The target was a DUF3558 domain-containing protein from Streptomyces, possibly a single domain of the full protein. The site was a face of β-strands and its bordering loops, with a mix of charged, polar and aromatic side chains.

Target sequence: MAVPAKVCDGSLAGNLVSPLPGDHGTAYSEEAQGFTGESTTGFCSVRGGGLTVRISYRLWSGDFYKDEAIEELITADGRQALKVGTAKGYASDTSGALFVPCPKNDDLESKVQVQAEYLKHDDAKDNGTEGFRDLTAATARYVAQDLLGCEGAESLSEPNP

Starting design, a 63-residue minibinder: SDYTLEELIEKYSKEMLEFIKNQNSPDWYEYYKVEIDGEDYILNLYFVKEDGEWKLSSASLEQ

The predicted pose of the binder on its target:
């Protein structure tokens, strides 16, 4: 079963998700809210091959996520550091997250938290950290640049090796 | 599991309401991986800000 050329209400390229939900599956389905239009929070679930990946984001006002708290999340067991421009986060075999600086209006310290993860842990499929690194980075670029208009988001780049 | 669905909704909604009380957004989506009677579910919580106060607007359970 081919994954659509675009997923999550047309916001992301399908090749970002096709490695993760199990290309063996013959049925693709998705549900998305807040991935188009004017939103500060949203999710997209993509299903296939017996797996579900949930992509989500939310905009935290103020200095809620301090650098020390983010570093603690990055160093948790099984996670590798992920850096995309000024955004910091992690990826693992089952998840990815990025905290993207998103100064808006009077709130110079706000950050959008972007997260992608398996909802169901299916040990029959090994998914590499690279898949979540790529999906999380692309989602962070889309959310910061196209949805929220975060200042400086144009500097986001693909993850470094 | 020792928790009912109603107890999980109360627990996680109270926790999230405290986390988001000072957020400026008009709404907020969050989810939790939960276990009820030995089965794994996703609890979806949706919050709205009305008249300056955050409230749980809906909850749904998916498997």
């Amino acid at each position: 079963m081919a994954v659509p050329a675009k997923v999550c209400d047309g916001s992301l390229a399908g090749n970002l998700v096709s490695p993760l939900p199990g290309d063996h599956g013959t049925a693709y389905s998705e549900e998305a809210q807040g991935f188009t239009g004017e939103s500060t929070t949203g999710f997209c679930s993509v299903r296939g091959g017996g797996l579900t990946v949930r992509i989500s984001y939310r905009l935290w006002s103020g200095d809620f996520y301090k650098d020390e708290a983010i570093e603690e999340l990055i160093t948790a067991d099984g996670r590798q550091a992920l850096k995309v421009g000024t955004a910091k986060g992690y990826a693992s075999d089952t998840s990815g997250a990025l905290f993207v600086p998103c100064p808006k209006n009077d709130d110079l310290e706000s950050k959008v938290q972007v997260q992608a993860e398996y909802l169901k842990h299916d040990d029959a499929k090994d998914n590499g950290t690279e898949g979540f690194r790529d999906l999380t980075a692309a989602t962070a670029r889309y959310v910061a640049q196209d949805l929220l208009g975060c200042e400086g988001a144009e500097s986001l780049s693909e993850p470094n090796p | 599991s020792d928790y009912t669905l109603e107890e999980l909704i109360e627990k996680y909604s109270k926790e999230m309401l405290e986390f988001i009380k000072n957020q400026n957004s008009p709404d907020w989506y969050e989810y939790y991986k939960v276990e009820i009677d030995g089965e794994d579910y996703i609890l979806n919580l949706y919050f709205v800000k009305e008249d300056g106060e955050w409230k749980l607007s809906s909850a749904s359970l998916e498997q």

The binder began with its first helix and the following loop against target W60, S61 and F64, and its strands across target R47, R54, R58, E117 and L119. All structures and outcomes here came from a prediction model, and real binding may differ. Each variant carried substitutions in the binder and was compared with the working design, the best one up to that point.

Q63E was predicted to be beneficial. At the binder's C-terminus, Q63 had made a backbone hydrogen bond to target K120, whereas E63 only grazed that lysine. Extra negative charge near a lysine may have been favorable, but the contacts themselves did not explain the gain. This variant became the working design.

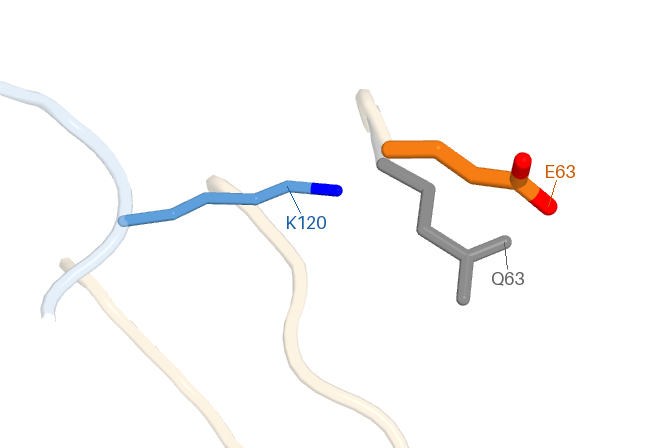
Q63E beside target K120, with the old side chain in gray, the new one in orange and target residues in blue. Only one of the repeated predictions is pictured each time, with dashes for its possible hydrogen bonds; the text counts only contacts that most of the models share.

E30D ranked lower. The shorter aspartate in the binder's first strand kept the salt bridge to target R58, but its surroundings shifted. Binder D27 and Y29 picked up contacts, while binder Q23 stopped resting against target S61 and binder S25 lost its hydrogen bond to target T40. Reaching the arginine with a shorter side chain may have come at the neighboring loop's expense. E30 stayed.

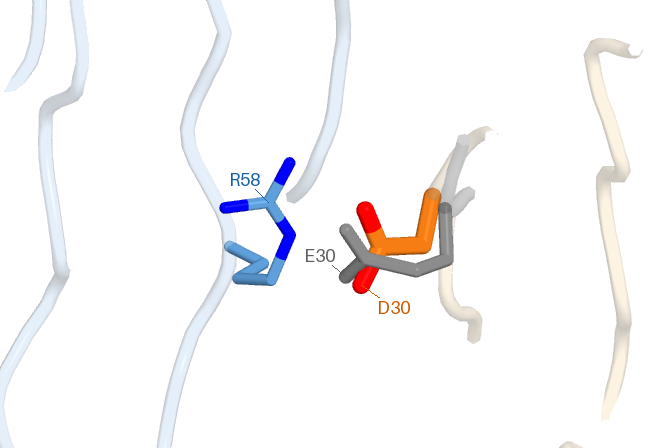
E30D with target R58.

S25L gave a predicted loss. The loop serine had hydrogen-bonded to target T40, and leucine replaced that bond with nonpolar contact against target T40 and L59. Binder Y29 gained a backbone bond to target R58, but binder N24 lost its own to target S61. The added bulk apparently did not repay the lost polar contacts, and S25 was retained.

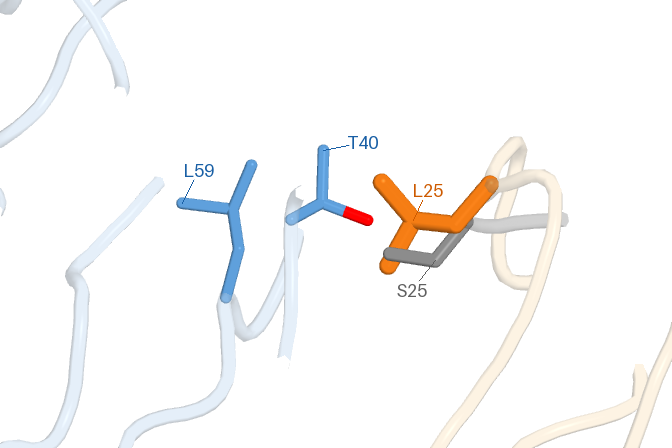
S25L with target T40 and L59.

Q23K together with E30R was predicted to be strongly deleterious. The model could no longer place the binder reliably. Binder Q23 had lain against target W60 and hydrogen-bonded to both the side chain and backbone of target S61, while binder E30 had paired with target R58. An arginine facing that arginine was a likely source of repulsion, although the two substitutions could not be separated. Neither was kept.

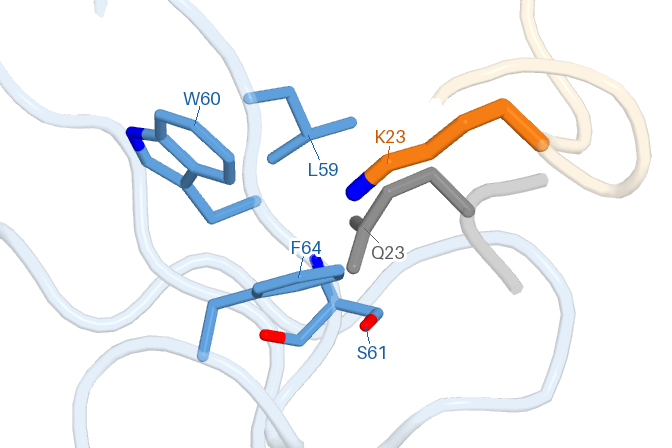
Q23K with target L59, W60, S61 and F64.

With F19M and Y46N, predicted affinity was higher. In the working design, F19 on the binder's first helix only brushed target W60 and F64, and the flexible methionine settled against F64. In the second strand, Y46 had no consistent partner, while N46 came just within reach of target Q33. Binder W28 also gained contact with target T41. Either substitution could have been responsible, and both entered the working design.

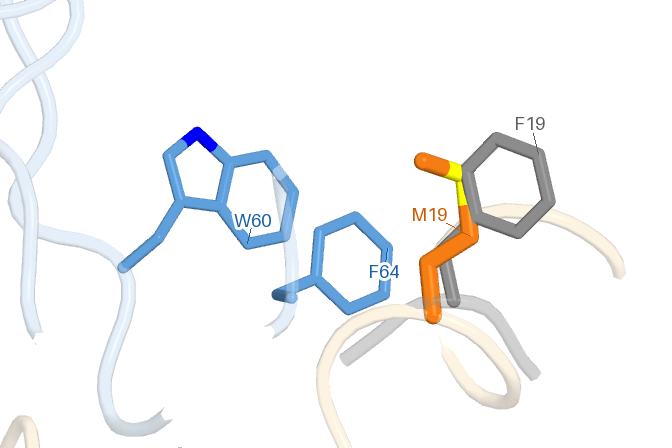
F19M with target W60 and F64.

Y29L was predicted to be neutral. The first-strand tyrosine had touched target F43 and hydrogen-bonded to target R54. Leucine gave up that bond but lay against target Q33, T41 and F43, and the backbone hydrogen bond to T41 survived. Broader packing seemed to offset the missing hydroxyl. With no gain, the working design kept Y29.

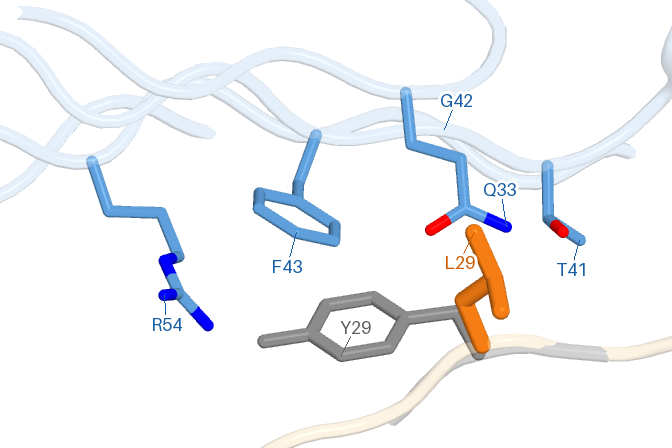
Y29L with target Q33, T41, G42, F43 and R54.

The pair Q23L and E30Q ranked lower. Binder L23 still touched target S61 but lost the hydrogen bonds to it, along with the contact with target W60. Binder Q30 reduced the salt bridge with target R58 to a hydrogen bond. Although binder M19 now reached W60, both substitutions had weakened polar interactions, and either could account for the result. The pair was dropped.

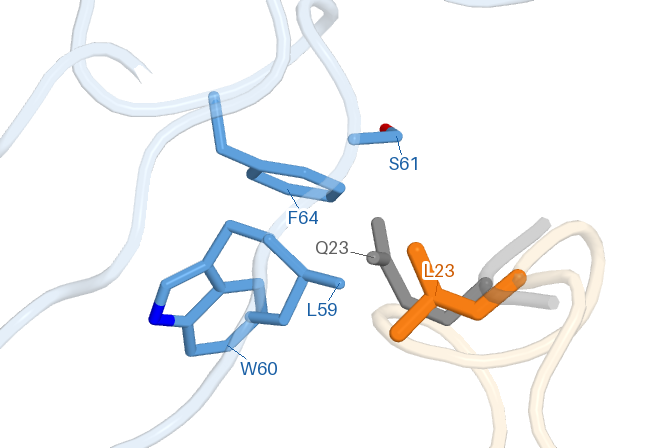
Q23L with target L59, W60, S61 and F64.

L5E brought a large predicted loss. L5, early in the binder's first helix, had made no lasting contact with the target, yet the variant had no dependable binding pose. Interface contacts could not explain this. The leucine may have helped hold the binder's own fold together, a role poorly suited to a charged side chain. L5 was kept.

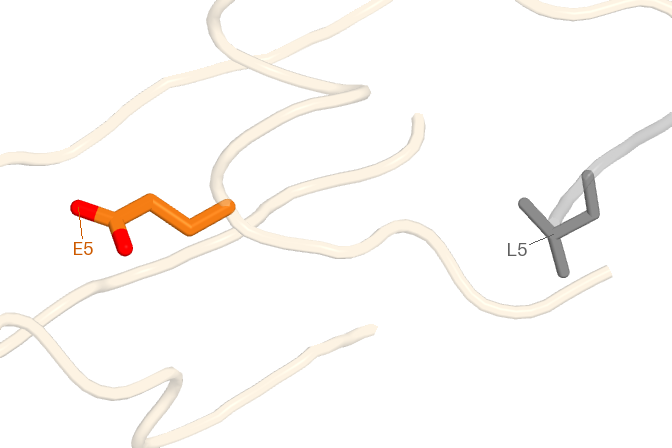
L5E overlaid on the earlier design's pose, with no target residue close enough to draw.

Combining S25L with E63Q was predicted to be harmful. Binder L25 again traded the hydrogen bond to target T40 for packing against target T40 and L59, and binder W28 lost contact with target T41. Position 63 only skimmed target K120 with either side chain. The loss resembled that of S25L alone, though the reversion at 63 may have contributed. The working design was unchanged.

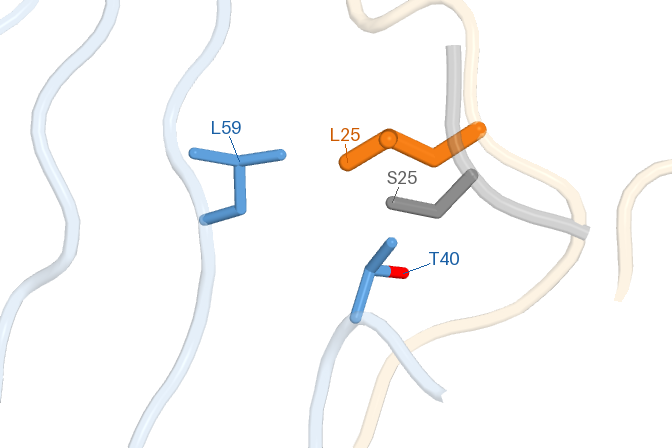
S25L with target T40 and L59.

I20E ranked far lower. The helix isoleucine had only light contact with target W60, but with glutamate the model found no reliable arrangement of the complex. So small a contact seemed insufficient to explain this. A charge may have been poorly tolerated beside the tryptophan, or may have disturbed the packing of the binder's helix. I20 remained.

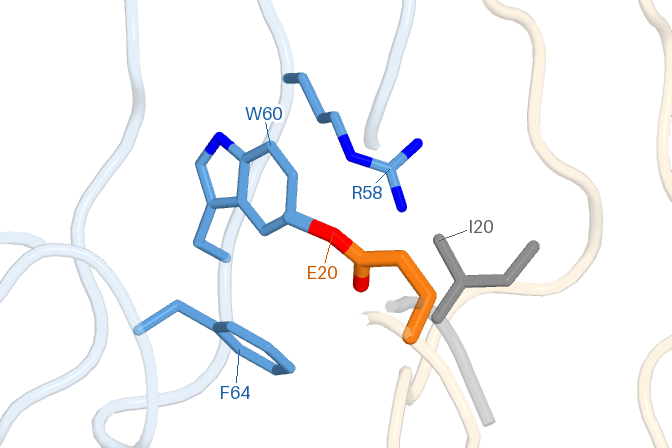
I20E with target R58, W60 and F64.

M19S with Y29E was predicted to be very harmful. The binder's placement became uncertain, so no new contacts could be assigned. Binder M19 had rested on target F64, and binder Y29 on target F43. A small hydroxyl and a carboxylate were plausibly poor partners for those rings, though the share of each was unknown. Both were discarded.

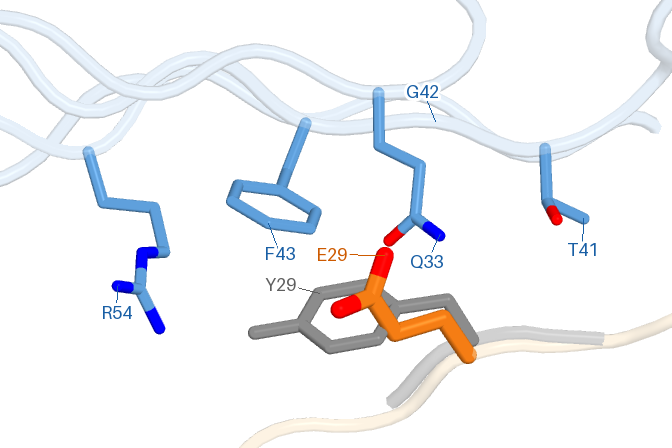
Y29E overlaid on the earlier design's pose, with target Q33, T41, G42, F43 and R54.

Predicted affinity was much lower with E30Q and E62K. Binder E30 had formed a salt bridge with target R58, and E62, in the third strand, had done so with target R47 and R54. The variant neutralized one acid and reversed the other, and it had no trustworthy pose. E30Q had appeared earlier without that failure, which cast suspicion on a lysine facing the arginines but did not isolate it. Both glutamates stayed.

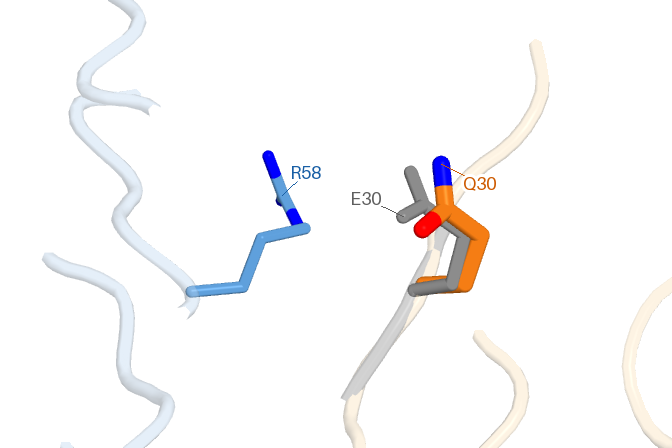
E30Q overlaid on the earlier design's pose, with target R58.

Q23L paired with I42D was also a large predicted loss. The model could not settle on a binding mode. Besides removing the side chain that bonded to target S61, the variant put a charge where binder I42, in the second strand, had met target L119. Since an earlier variant with Q23L had kept its pose, aspartate against the leucine was the likelier cause. Neither substitution was carried forward.

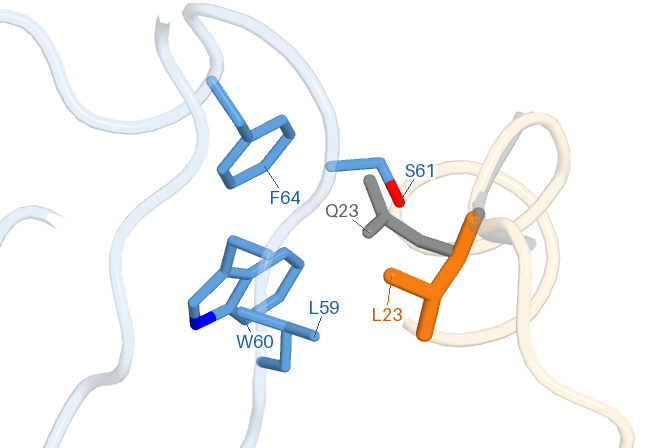
Q23L overlaid on the earlier design's pose, with target L59, W60, S61 and F64.

M19K and S25D together were predicted to be harmless, with no clear gain. Binder K19 still lay against target F64, presumably through its long aliphatic stem, and binder D25 preserved the hydrogen bond to target T40. Binder Q23 added a bond to the backbone of target L59, and binder E30 fitted more closely against target R58. Each new residue appeared able to do its predecessor's job. The working design retained M19 and S25.

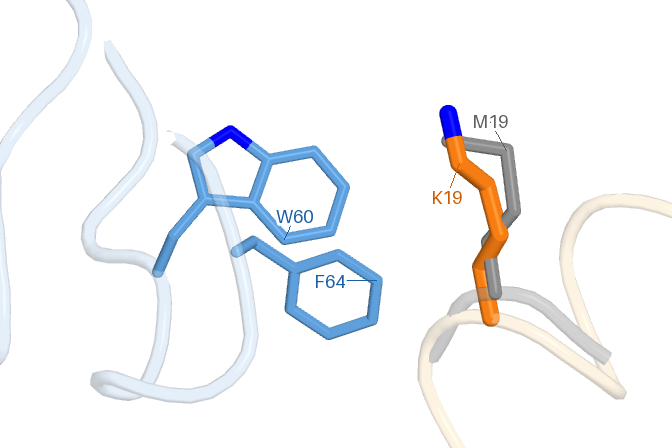
M19K with target W60 and F64.

I42F with E63Q was predicted to be helpful. Where binder I42 had touched only target L119, the phenylalanine spanned target T52, R54 and L119. Binder Q63 made a backbone hydrogen bond to target R47 and also lay against L119. Elsewhere, binder M19, Y29 and K33 gained packing against target W60, G42 and E117 respectively, while binder Y31 lost contact with L119. The ring's wider reach was an attractive explanation, but the substitutions were not tested apart in this background. Both passed into the working design, restoring the original Q63.

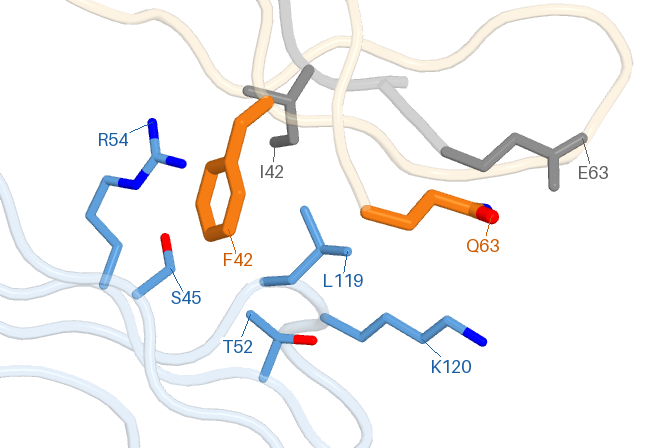
I42F and E63Q with target S45, T52, R54, L119 and K120.

M19E with K33Y ranked far lower. K33, in the binder's first strand, had formed a salt bridge with target E117 and a hydrogen bond to the backbone of target Y118. Tyrosine made neither, and simply leaned on target L119 and K120. Binder E19 still touched target F64 but no longer W60. Either change could have mattered, and both were rejected.

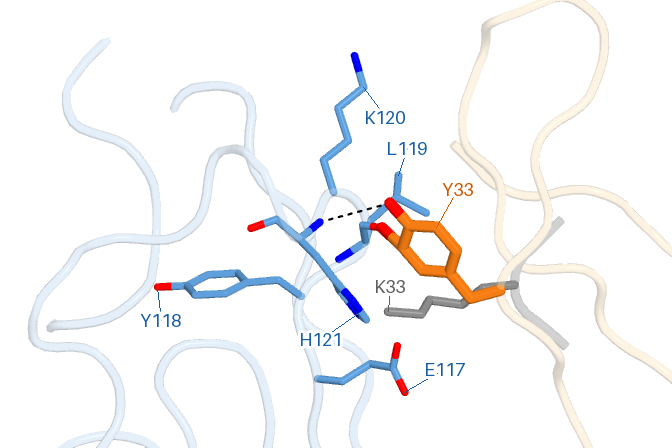
K33Y with target E117, Y118, L119, K120 and H121.

Y41K was predicted to be strongly deleterious. Tyrosine and lysine alike made only glancing contact with target L119 from this second-strand position, so the direct contacts offered little explanation. Binder Y29 and E30 gained contacts with target R58, while binder S25 lost its bond to target T40 and binder Q63 drew away from L119. The tyrosine may have supported the binder's own shape, and it was kept.

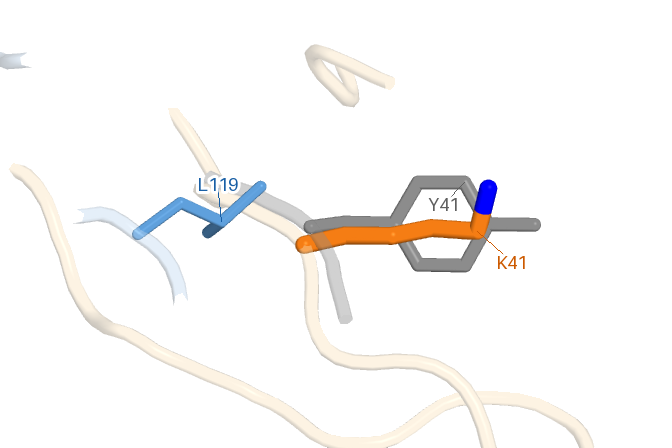
Y41K with target L119.

F42Q lowered predicted affinity sharply. Glutamine kept contact with target L119 and added a hydrogen bond to its backbone, but no longer covered target T52 and R54. Packing by binder Y29, K33 and D40 also diminished. This single substitution suggested that a broad nonpolar surface was worth more here than an extra hydrogen bond. F42 stayed.

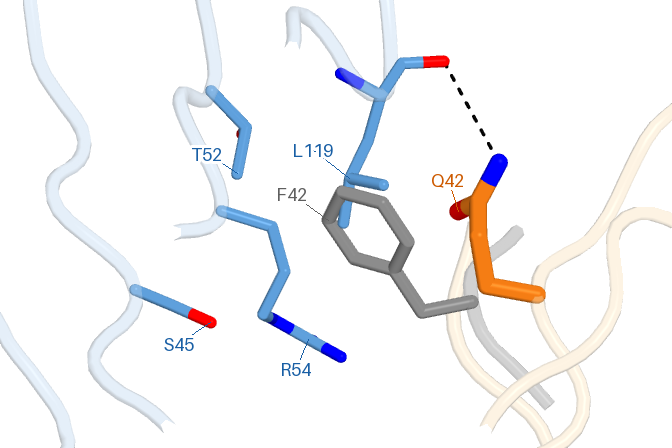
F42Q with target S45, T52, R54 and L119.

K33F produced a large predicted loss. The ring touched target L119 but could replace neither the salt bridge to target E117 nor the bond to the backbone of target Y118. Binder F42 also shifted from target T52 toward E117. Together with the variant containing K33Y, this pointed to the lysine's charged tip as the important feature. K33 was retained.

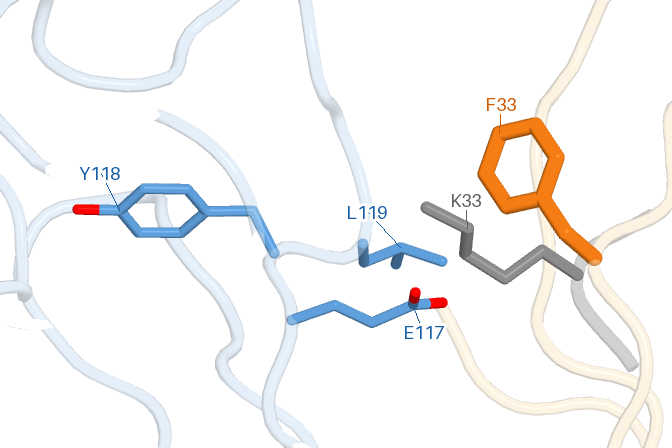
K33F with target E117, Y118 and L119.

The best design overall was the variant that introduced I42F and E63Q. It differed from the start by F19M, I42F and Y46N, ranked far higher, and had a confidently predicted interface.

Final sequence: SDYTLEELIEKYSKEMLEMIKNQNSPDWYEYYKVEIDGEDYFLNLNFVKEDGEWKLSSASLEQ

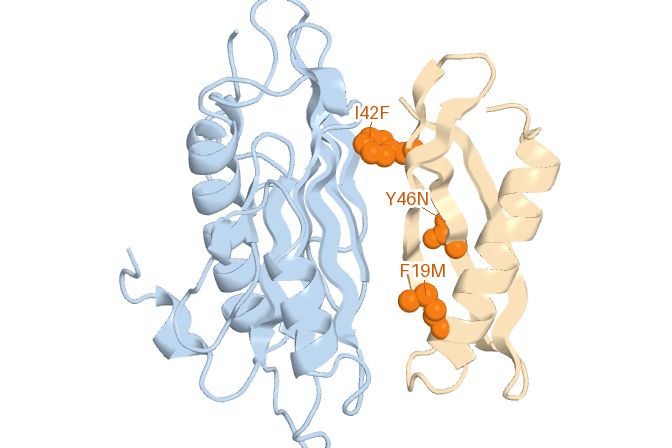
The final complex, with the target in pale blue, the binder in pale orange and side chains that differ from the start as orange spheres.

Against this target, the predictions favored matched charges across the strands. Binder position 33 called for lysine to engage target E117 and the backbone of target Y118. Glutamates at binder 30 and 62 met target R58 and target R47 and R54 respectively, and at 30 even the shorter aspartate ranked lower. Among these charges, phenylalanine at binder 42 covered target T52, R54 and L119. Binder W28 lay across target T41 and R58 to W60, and binder Y31 and N44 hydrogen-bonded to target E117 and R54, though none of these binder positions was varied.

Along the target's loops, the predictions favored glutamine at binder 23 for target S61, a small hydrogen-bonding residue at 25 for target T40, and a long side chain such as methionine at 19 for target W60 and F64. Binder 29 accepted tyrosine or leucine against target F43. Asparagine at binder 46 bonded to target Q33 in the final design, but its separate value was unknown, and the preference at 63 may have depended on context.

The changes to avoid, by these predictions, were positive charges facing the target's arginines, aromatics at binder 33, polar or acidic residues at 42, and leucine at 25. Charged replacements for binder L5, I20 and Y41 were also strongly disfavored, even though those residues had little or no contact with the target.